# Shaping a minibinder against YggL

A glycine partway along a helix marks this binding site: with no side chain of its own, it leaves an opening among larger, oily neighbours, close to the edge of a β-sheet. It belongs to the target, the 50S ribosome-binding protein YggL from Butyricimonas.

Target sequence: MRKRLRKKLHKGEFQELGFSFEAVIKENVDDNGFDAWMNELGKLLNQMGLNMIGSVYSGVCGGTITRQQGRVTLKEWELLSAWLREHAQIFDQVTVGKLEDLWRDD

Starting minibinder, 83 residues: MILSIIFFFRVKPENEEKLEEFLRELEELAKKEKVNINVEVFSNEGDNWYMIRIKVESEEEIEEKVFEEIIEIMIDFIKKISQ

Backbone model:
């Protein structure tokens, strides 16, 4: 997440725990395959009450998963980490970050 | 060098008017800057909140200033629905 965006999102009373992931998209995956994967992730995020800001740049997908007000729990992180590994067929590599305070600058 | 930006966020039905205004702002910017915008609304069996996916993409690299404008519109919307 860019520093400017992170700074603007840091407006709540509480520090917010979240996590990021990065994934390298296989060369043979077209837009429909990626969209299908992304929609399945969206359904899971909806069920868990979580938000995501993501980008795709030069074959690399990245996302930052947060709760609008509050924190991502360890159980939620574990579930999403498992889901990302289980649904990684369209990726050459998936890296899931640790739970951390996404708004801390130091 | 950004080719697409993807947002997933939840919106309560009481914020529907704010969501409509936000989507109008994005559509206007997308037309002005010649980027494609796709908005999908996900159903939820468990509650009546909306889950919104927004994908903003371009065949060419999205200019940094356009990316910043899109993010500012999104941040303003998130602030409005987070109160």
């Amino acid at each position: 997440m860019r520093k400017r965006l992170r700074k603007k999102l840091h407006k709540g009373e509480f520090q917010e725990l979240g996590f990021s992931f990065e994934a390298v998209i296989k060369e043979n995956v077209d837009d429909n395959g990626f969209d299908a994967w992304m929609n399945e992730l969206g359904k899971l995020l909806n069920q868990m009450g979580l938000n995501m800001i993501g980008s795709v740049y030069s074959g690399v997908c990245g996302g930052t998963i947060t709760r609008q007000q509050g924190r991502v729990t360890l159980k939620e992180w574990e579930l999403l980490s498992a889901w990302l590994r289980e649904h990684a067929q369209i990726f050459d590599q998936v890296t899931v970050g640790k739970l951390e305070d996404l708004w801390r600058d130091d | 060098m950004i080719l697409s930006i993807i947002f997933f966020f939840r919106v309560k039905p009481e914020n529907e008017e704010k969501l409509e205004e936000f989507l109008r702002e994005l559509e206007e910017l997308a037309k002005k800057e010649k980027v494609n915008i796709n908005v999908e609304v996900f159903s939820n069996e468990g509650d009546n909140w909306y889950m919104i996916r927004i994908k903003v993409e371009s065949e060419e690299e999205i200019e940094e200033k356009v990316f910043e404008e899109i993010i500012e519109i999104m941040i303003d919307f998130i602030k409005k629905i987070s109160q």

The binder's first strand pairs with the target's sheet through backbone hydrogen bonds to Met52, Gly54 and Val56. Its second and third strands face the target helix carrying that glycine, Gly42, while its second helix reaches target Arg4, Leu5 and Lys8.

All structures and binding outcomes here are computed predictions, not laboratory measurements. Each step starts from the best design so far and is compared with it, and substitutions carry forward only when they come out ahead.

## The first strand beside the target helix

What follows from Phe8Met in the binder's first strand? The design comes out behind in the prediction. Like phenylalanine, methionine rests against target Met38, Gly42 and Met52 and pairs with the Met52 backbone, so the local contacts do not explain the setback. A salt bridge lost between binder Arg53 and target Asp35 may contribute.

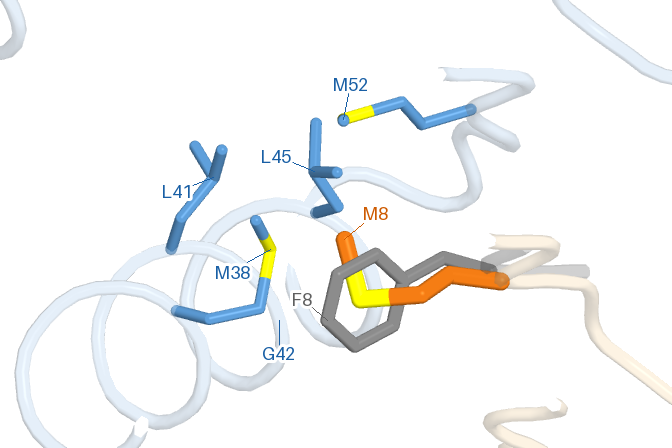
Phe8Met, with the old side chain gray, the new one orange, and target Met38, Leu41, Gly42, Leu45 and Met52 blue. Throughout, dashed lines are the polar contacts of just the one model drawn; a bond that most other predictions lack is treated as absent in the text.

How does the binder fare with Met1Trp, Phe8Glu and Ile81Val? It falls far behind, with no reliable predicted complex. Originally, Met1 lies against target Tyr57, and Ile81, in the second helix, grazes target Gln68. Burying a charge between target Met38 and Met52 is plausibly costly, although the glutamate is not tested alone.

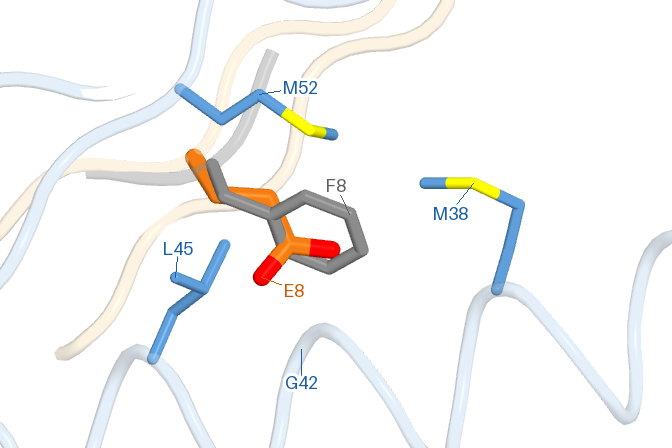
Phe8Glu beside target Met38, Gly42, Leu45 and Met52.

What about Met1Trp with Phe8Thr and, in the second strand, Glu40Leu? The prediction puts this set far behind and cannot place the binder with confidence. Binder Glu40 only brushes target Asn39 beforehand. Threonine may be too small to cover the surface under Phe8, but the tryptophan shared with the previous step is also a suspect.

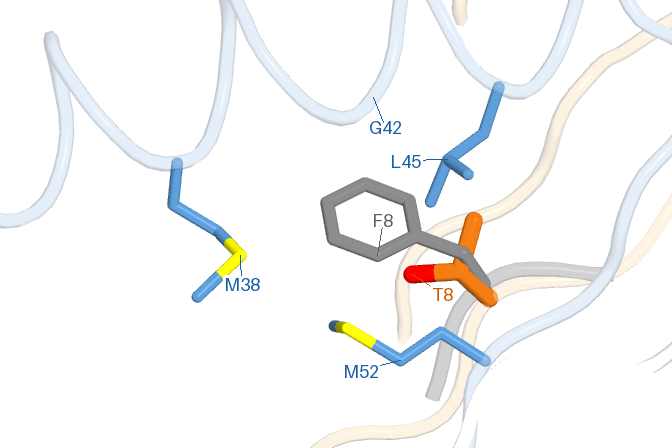
Phe8Thr with target Met38, Gly42, Leu45 and Met52.

What does Arg10Ala, further along the first strand, do alone? It leaves the design far behind, without a dependable pose. Arginine hydrogen-bonds to target Asn46, including its backbone, lies against Gly49, and uses its own backbone to bond to Asn51. Alanine lacks the reach and side-chain donors, suggesting that these help anchor the starting arrangement.

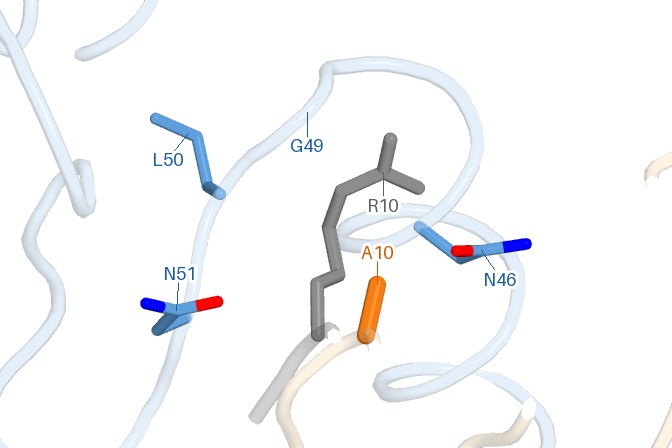
Arg10Ala near target Asn46, Gly49, Leu50 and Asn51.

Where do Arg10Glu, Glu40Asp and Asn44Asp leave the binder? Far behind in the prediction, and its placement is uncertain. Glutamate cannot donate arginine's hydrogen bonds to target Asn46, which binder Asn44 also touches in the starting design. Losing the arginine could be enough, given the alanine result.

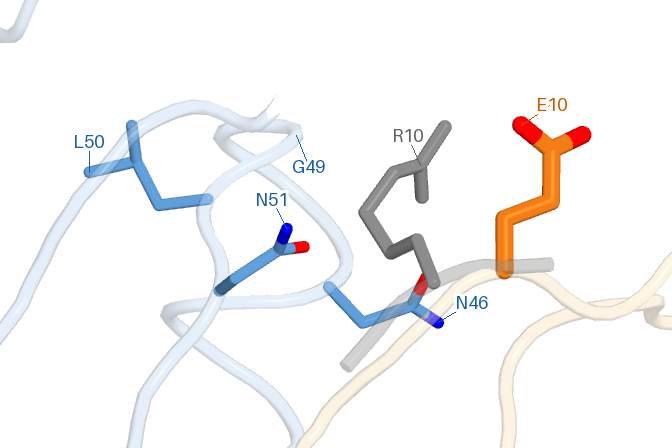
Arg10Glu beside target Asn46, Gly49, Leu50 and Asn51.

## The sheet edge and its flanks

What comes of Phe42Tyr in the binder's second strand, with Ile81Met and Ser82Thr in its second helix? The prediction is about level. Tyr42 gives up phenylalanine's packing against target Asn39 and Gly42, and Met81 finds no lasting partner. Thr82 trades a backbone bond to target Gln69 for bonding and packing with Gln68, while binder Trp49 replaces Asn44 and Met51 against target Asn46. Gains and losses may cancel.

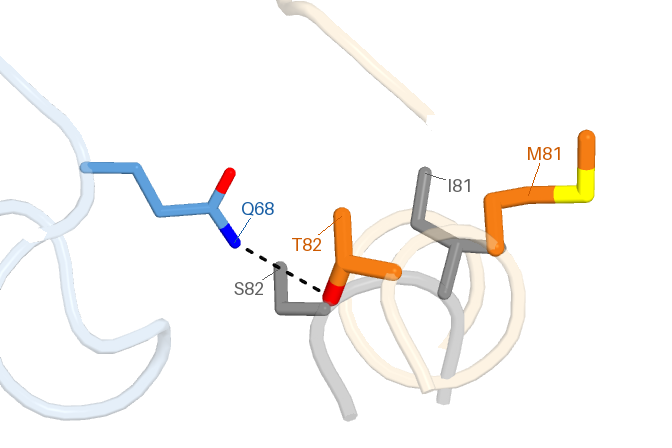
Ser82Thr and Ile81Met near target Gln68, with the old binder laid onto the new pose.

How do Ser4Ile, Ile6Ser and Ile75Arg affect the binder? It comes out far behind, with no trustworthy modelled complex. Beforehand, Ser4 pairs with the target's Val56 backbone, Ile6 covers target Phe34 and Met38, and Ile75 meets target Leu5 and Lys8. Making both isoleucines polar probably sacrifices hydrophobic packing, though the effects cannot be separated.

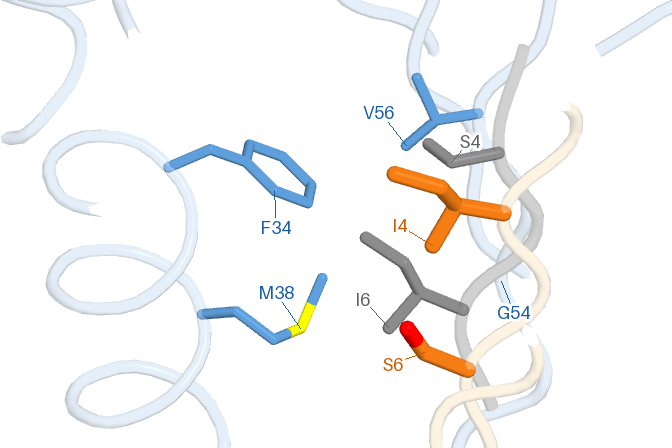
Ile6Ser and Ser4Ile with target Phe34, Met38, Gly54 and Val56.

What happens with Phe7Met in the first strand? This design comes out ahead in the prediction, and Met7 is kept. Phenylalanine leans on target Ile53, whereas methionine only skims Met52. The binder shifts: its Trp49 gains target Leu45 and Asn46, its Phe9 leaves Asn51, and its Arg10 releases Gly49 and Asn51. The benefit may come from a flexible side chain letting the whole sheet settle differently.

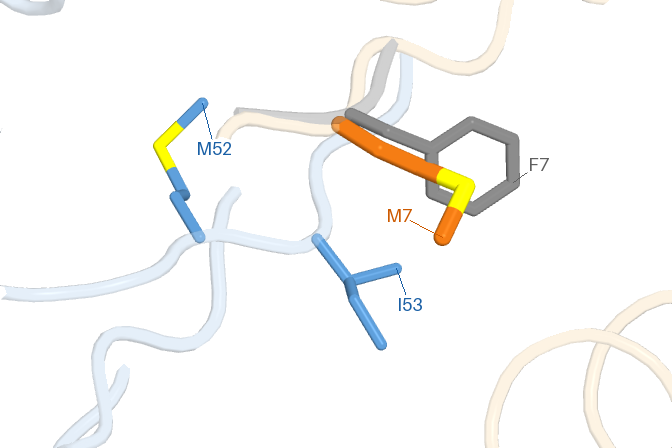
Phe7Met beside target Met52 and Ile53.

With Met7 in place, does the neighbouring Ile6Phe matter? The design comes out roughly even, so Ile6 stays. Both residues contact target Phe34 and Met38 and pair with the Gly54 backbone, suggesting that this patch accepts either hydrophobic shape.

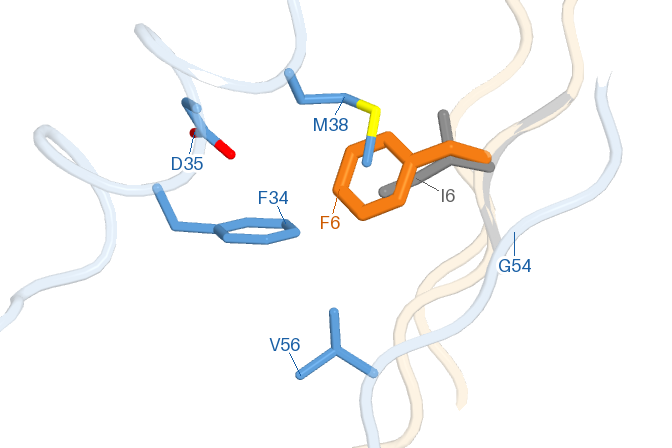
Ile6Phe among target Phe34, Asp35, Met38, Gly54 and Val56.

How do Met1Ser, Ile2Thr and Phe8His, all in the first strand, compare? Together they come out behind. Ser1 loses methionine's contact with target Tyr57, and position 2 remains peripheral. His8 hydrogen-bonds to the target's Gly42 backbone but no longer packs against Met38 or Met52. The new bond may not repay the lost nonpolar contact.

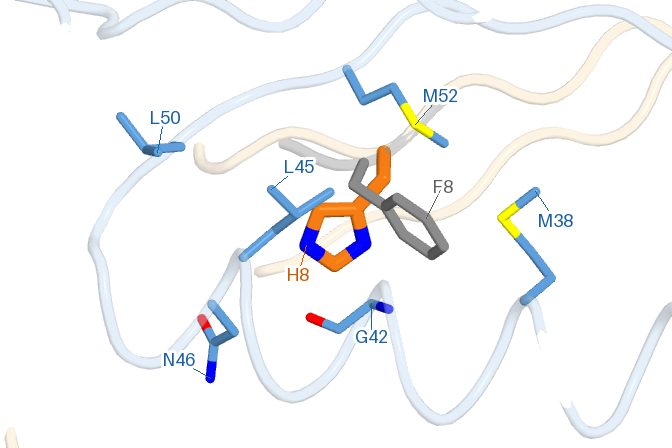
Phe8His with target Met38, Gly42, Leu45 and Met52.

What if Phe8His comes with Ser4Thr and the third-strand substitution Met51Leu? The prediction places this far behind. Thr4 preserves the pairing with target Val56 and Leu51 reaches target Asn46, but His8 packs only against Gly42. Binder Trp49 loses target Leu45 and Asn46, and binder Lys55 takes over from Arg53 at target Asp35. Thinner coverage of the helix is a likely cause.

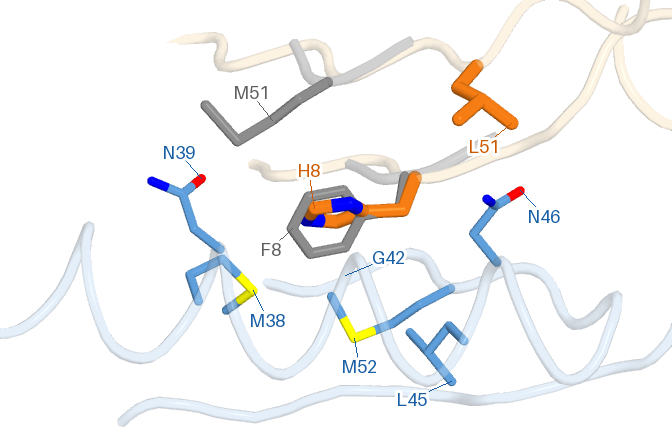
Phe8His and Met51Leu near target Met38, Asn39, Gly42, Leu45, Asn46 and Met52.

## The rim of the interface

What is the effect of Asp47Tyr in a binder loop? The design lands far behind in the prediction. Aspartate grazes target Asn46, tyrosine makes no persistent contact, and binder Trp49 moves from target Leu45 to Gly42. These small differences do not explain so large a loss.

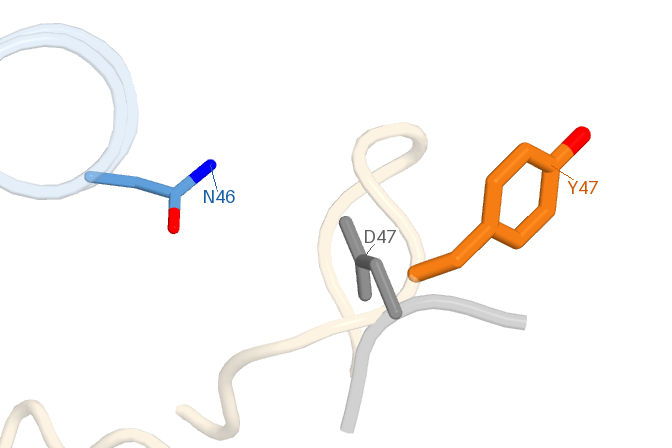
Asp47Tyr near target Asn46.

And Lys79Leu, in the binder's second helix? It finishes about level and is not kept. Lysine has no stable partner, while leucine settles against target Lys8 and Leu9. Binder Trp49 again exchanges target Leu45 for Gly42. An added hydrophobic contact need not improve predicted binding.

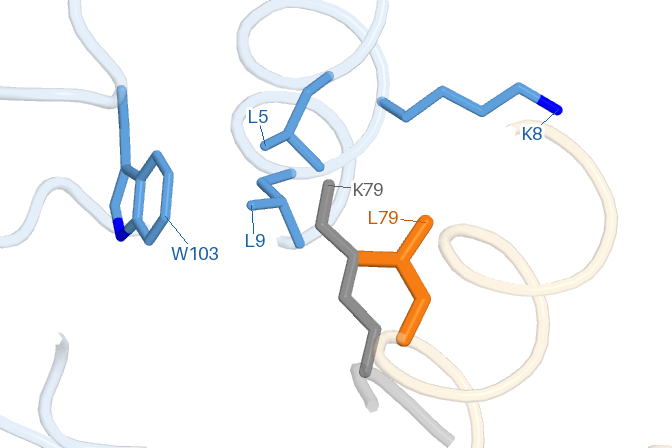
Lys79Leu beside target Leu5, Lys8, Leu9 and Trp103.

## Across the face of the binder's sheet

What do Ser4Thr, Ile6Phe and Phe42Leu do together? They come out ahead in the prediction, and all carry forward. Thr4 retains the backbone pairing with target Val56, Phe6 retains the contacts with target Phe34, Met38 and Gly54, and binder position 42 has no steady partner before or after. The contacts leave the gain unexplained. Since Ile6Phe alone is level, at least one companion probably matters.

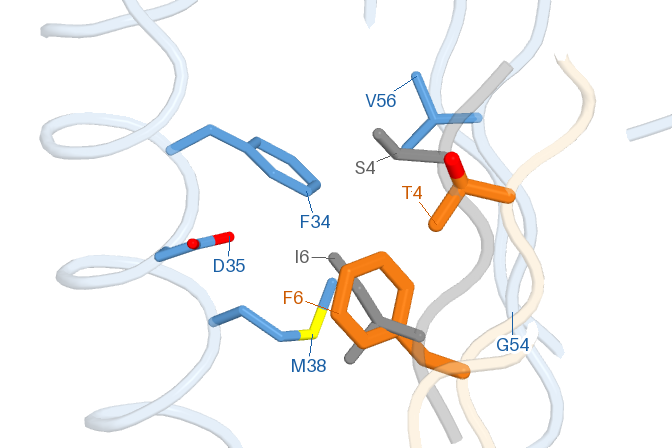
Ile6Phe and Ser4Thr with target Phe34, Met38, Gly54 and Val56.

How does this binder respond to Phe8His, Lys55Arg and Lys79Ser? It roughly ties with the best design so far, which stands. In a shifted pose, His8 gives up target Met38 and Gly42, lies against Leu45, Asn46 and Met52, and bonds to the Leu50 backbone. Arg55 gains a salt bridge to target Asp31, and position 79 stays unengaged. Binder Arg10 loses its bonds to target Asn46 and Gln68, perhaps offsetting the gains.

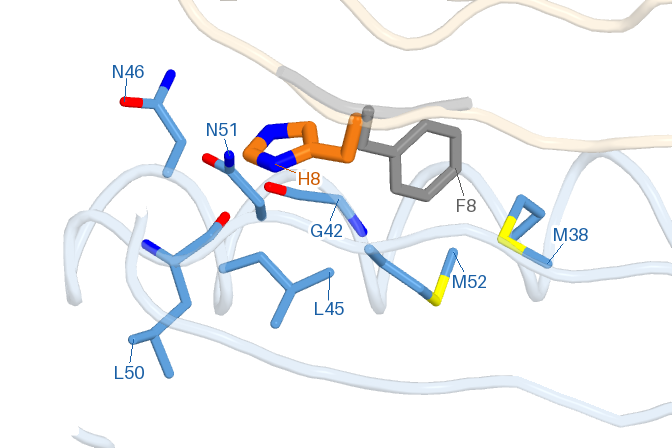
Phe8His among target Gly42, Leu45, Asn46, Leu50 and Met52.

What results from Phe6Lys with the second-helix substitutions Glu72Arg and Ile75Gln? The design comes out far behind. Lys6 forms a salt bridge with target Asp35 but loses Phe34. Arg72 finds no partner, Gln75 reaches target Lys11 and Phe14, and binder Glu64 and Glu68 pair with target Lys8. These additions may fail to compensate for a charge on the hydrophobic patch, though Lys6 is not tested alone.

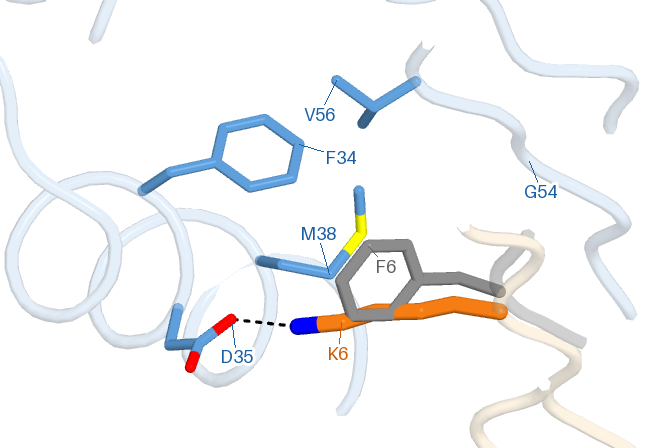
Phe6Lys beside target Phe34, Asp35 and Met38.

Where does Phe8His lead when joined by Leu3Val and Glu40Lys? The set comes out ahead in the prediction and is kept. Val3 stays against target Tyr57, and Lys40 makes a salt bridge to target Asp35, which glutamate would tend to repel. His8 bonds to the backbones of target Gly42 and Leu50 while touching Leu45, Asn46 and Met52. As the binder repositions, its Phe6 gains target Val56 and its Leu42 gains Asp35 and Met38, although its Arg10 releases Asn46 and Gln68. Histidine's mixed history suggests that its value depends on the surrounding residues, and no single substitution can take the credit.

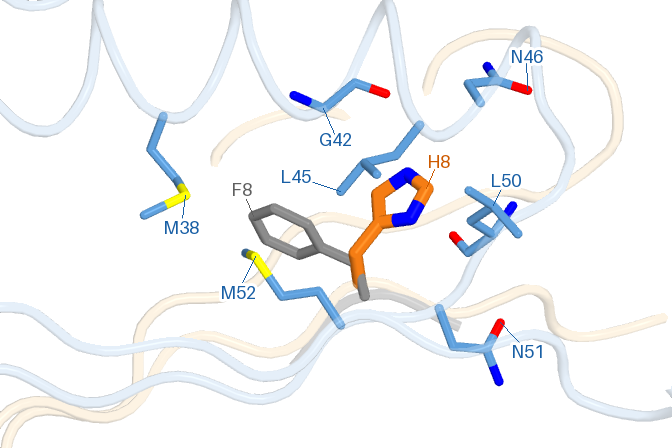
Phe8His with target Gly42, Leu45, Asn46, Leu50 and Met52.

What do Arg10Pro, Met51Leu and Ser82Gln bring to the binder? They put it behind in the prediction. Arg10 has no lasting target contact by now, but proline removes a backbone donor and may distort the strand. Leu51 exchanges target Met52 for Asn39, and Gln82 loses serine's hydrogen bond to target Gln68. Binder His8 also loses its bond to target Gly42 and its packing against Met52, so several causes are possible.

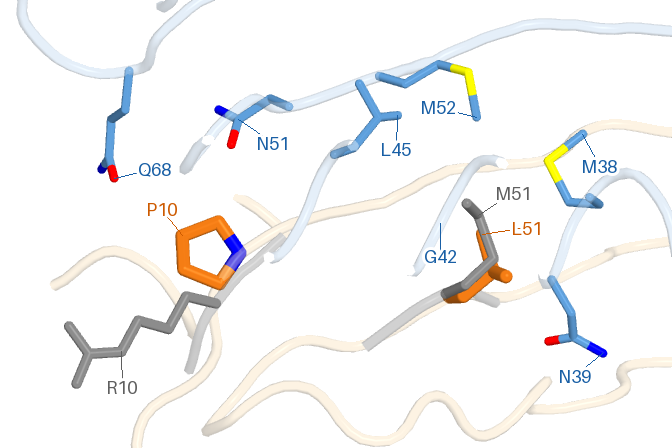
Met51Leu and Arg10Pro near target Met38, Asn39, Asn51, Met52 and Gln68.

## The whole interface

The overall best design carries Leu3Val, Ser4Thr, Ile6Phe, Phe7Met, Phe8His, Glu40Lys and Phe42Leu. It comes out far ahead of the start in the prediction, with a confidently modelled interface.

Final sequence: MIVTIFMHFRVKPENEEKLEEFLRELEELAKKEKVNINVKVLSNEGDNWYMIRIKVESEEEIEEKVFEEIIEIMIDFIKKISQ

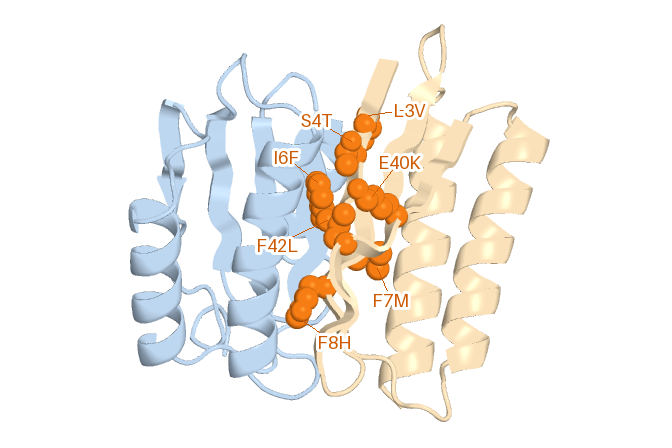
The final complex, with the target pale blue, the binder pale orange, and side chains that differ from the start as orange spheres.

The predictions favor a binder that extends the target's sheet, pairing positions 4, 6 and 8 with target Val56, Gly54 and Met52. Position 6 suits a hydrophobic side chain over target Phe34 and Met38, and position 7 does better with methionine than phenylalanine. Position 8 appears to suit a ring: phenylalanine, or histidine when it can bond to the target's Leu50 backbone while staying packed against Leu45 and Met52.

Around that strand, the favored design sets Leu42 and Met51 against target Met38, Trp49 against target Asn46, and Met1 and Val3 against target Tyr57. Its basic Lys40, Arg53 and Lys55 face the target's acidic Asp31 and Asp35, while its Glu64 and Glu68 meet target Arg4.

The predictions disfavor tyrosine at binder position 47 and the removal of Arg10 while it holds target Asn46. Combinations with serine or lysine at position 6, or glutamate or threonine at position 8, also fare poorly, so hydrophobic coverage beside the paired strand appears worth preserving.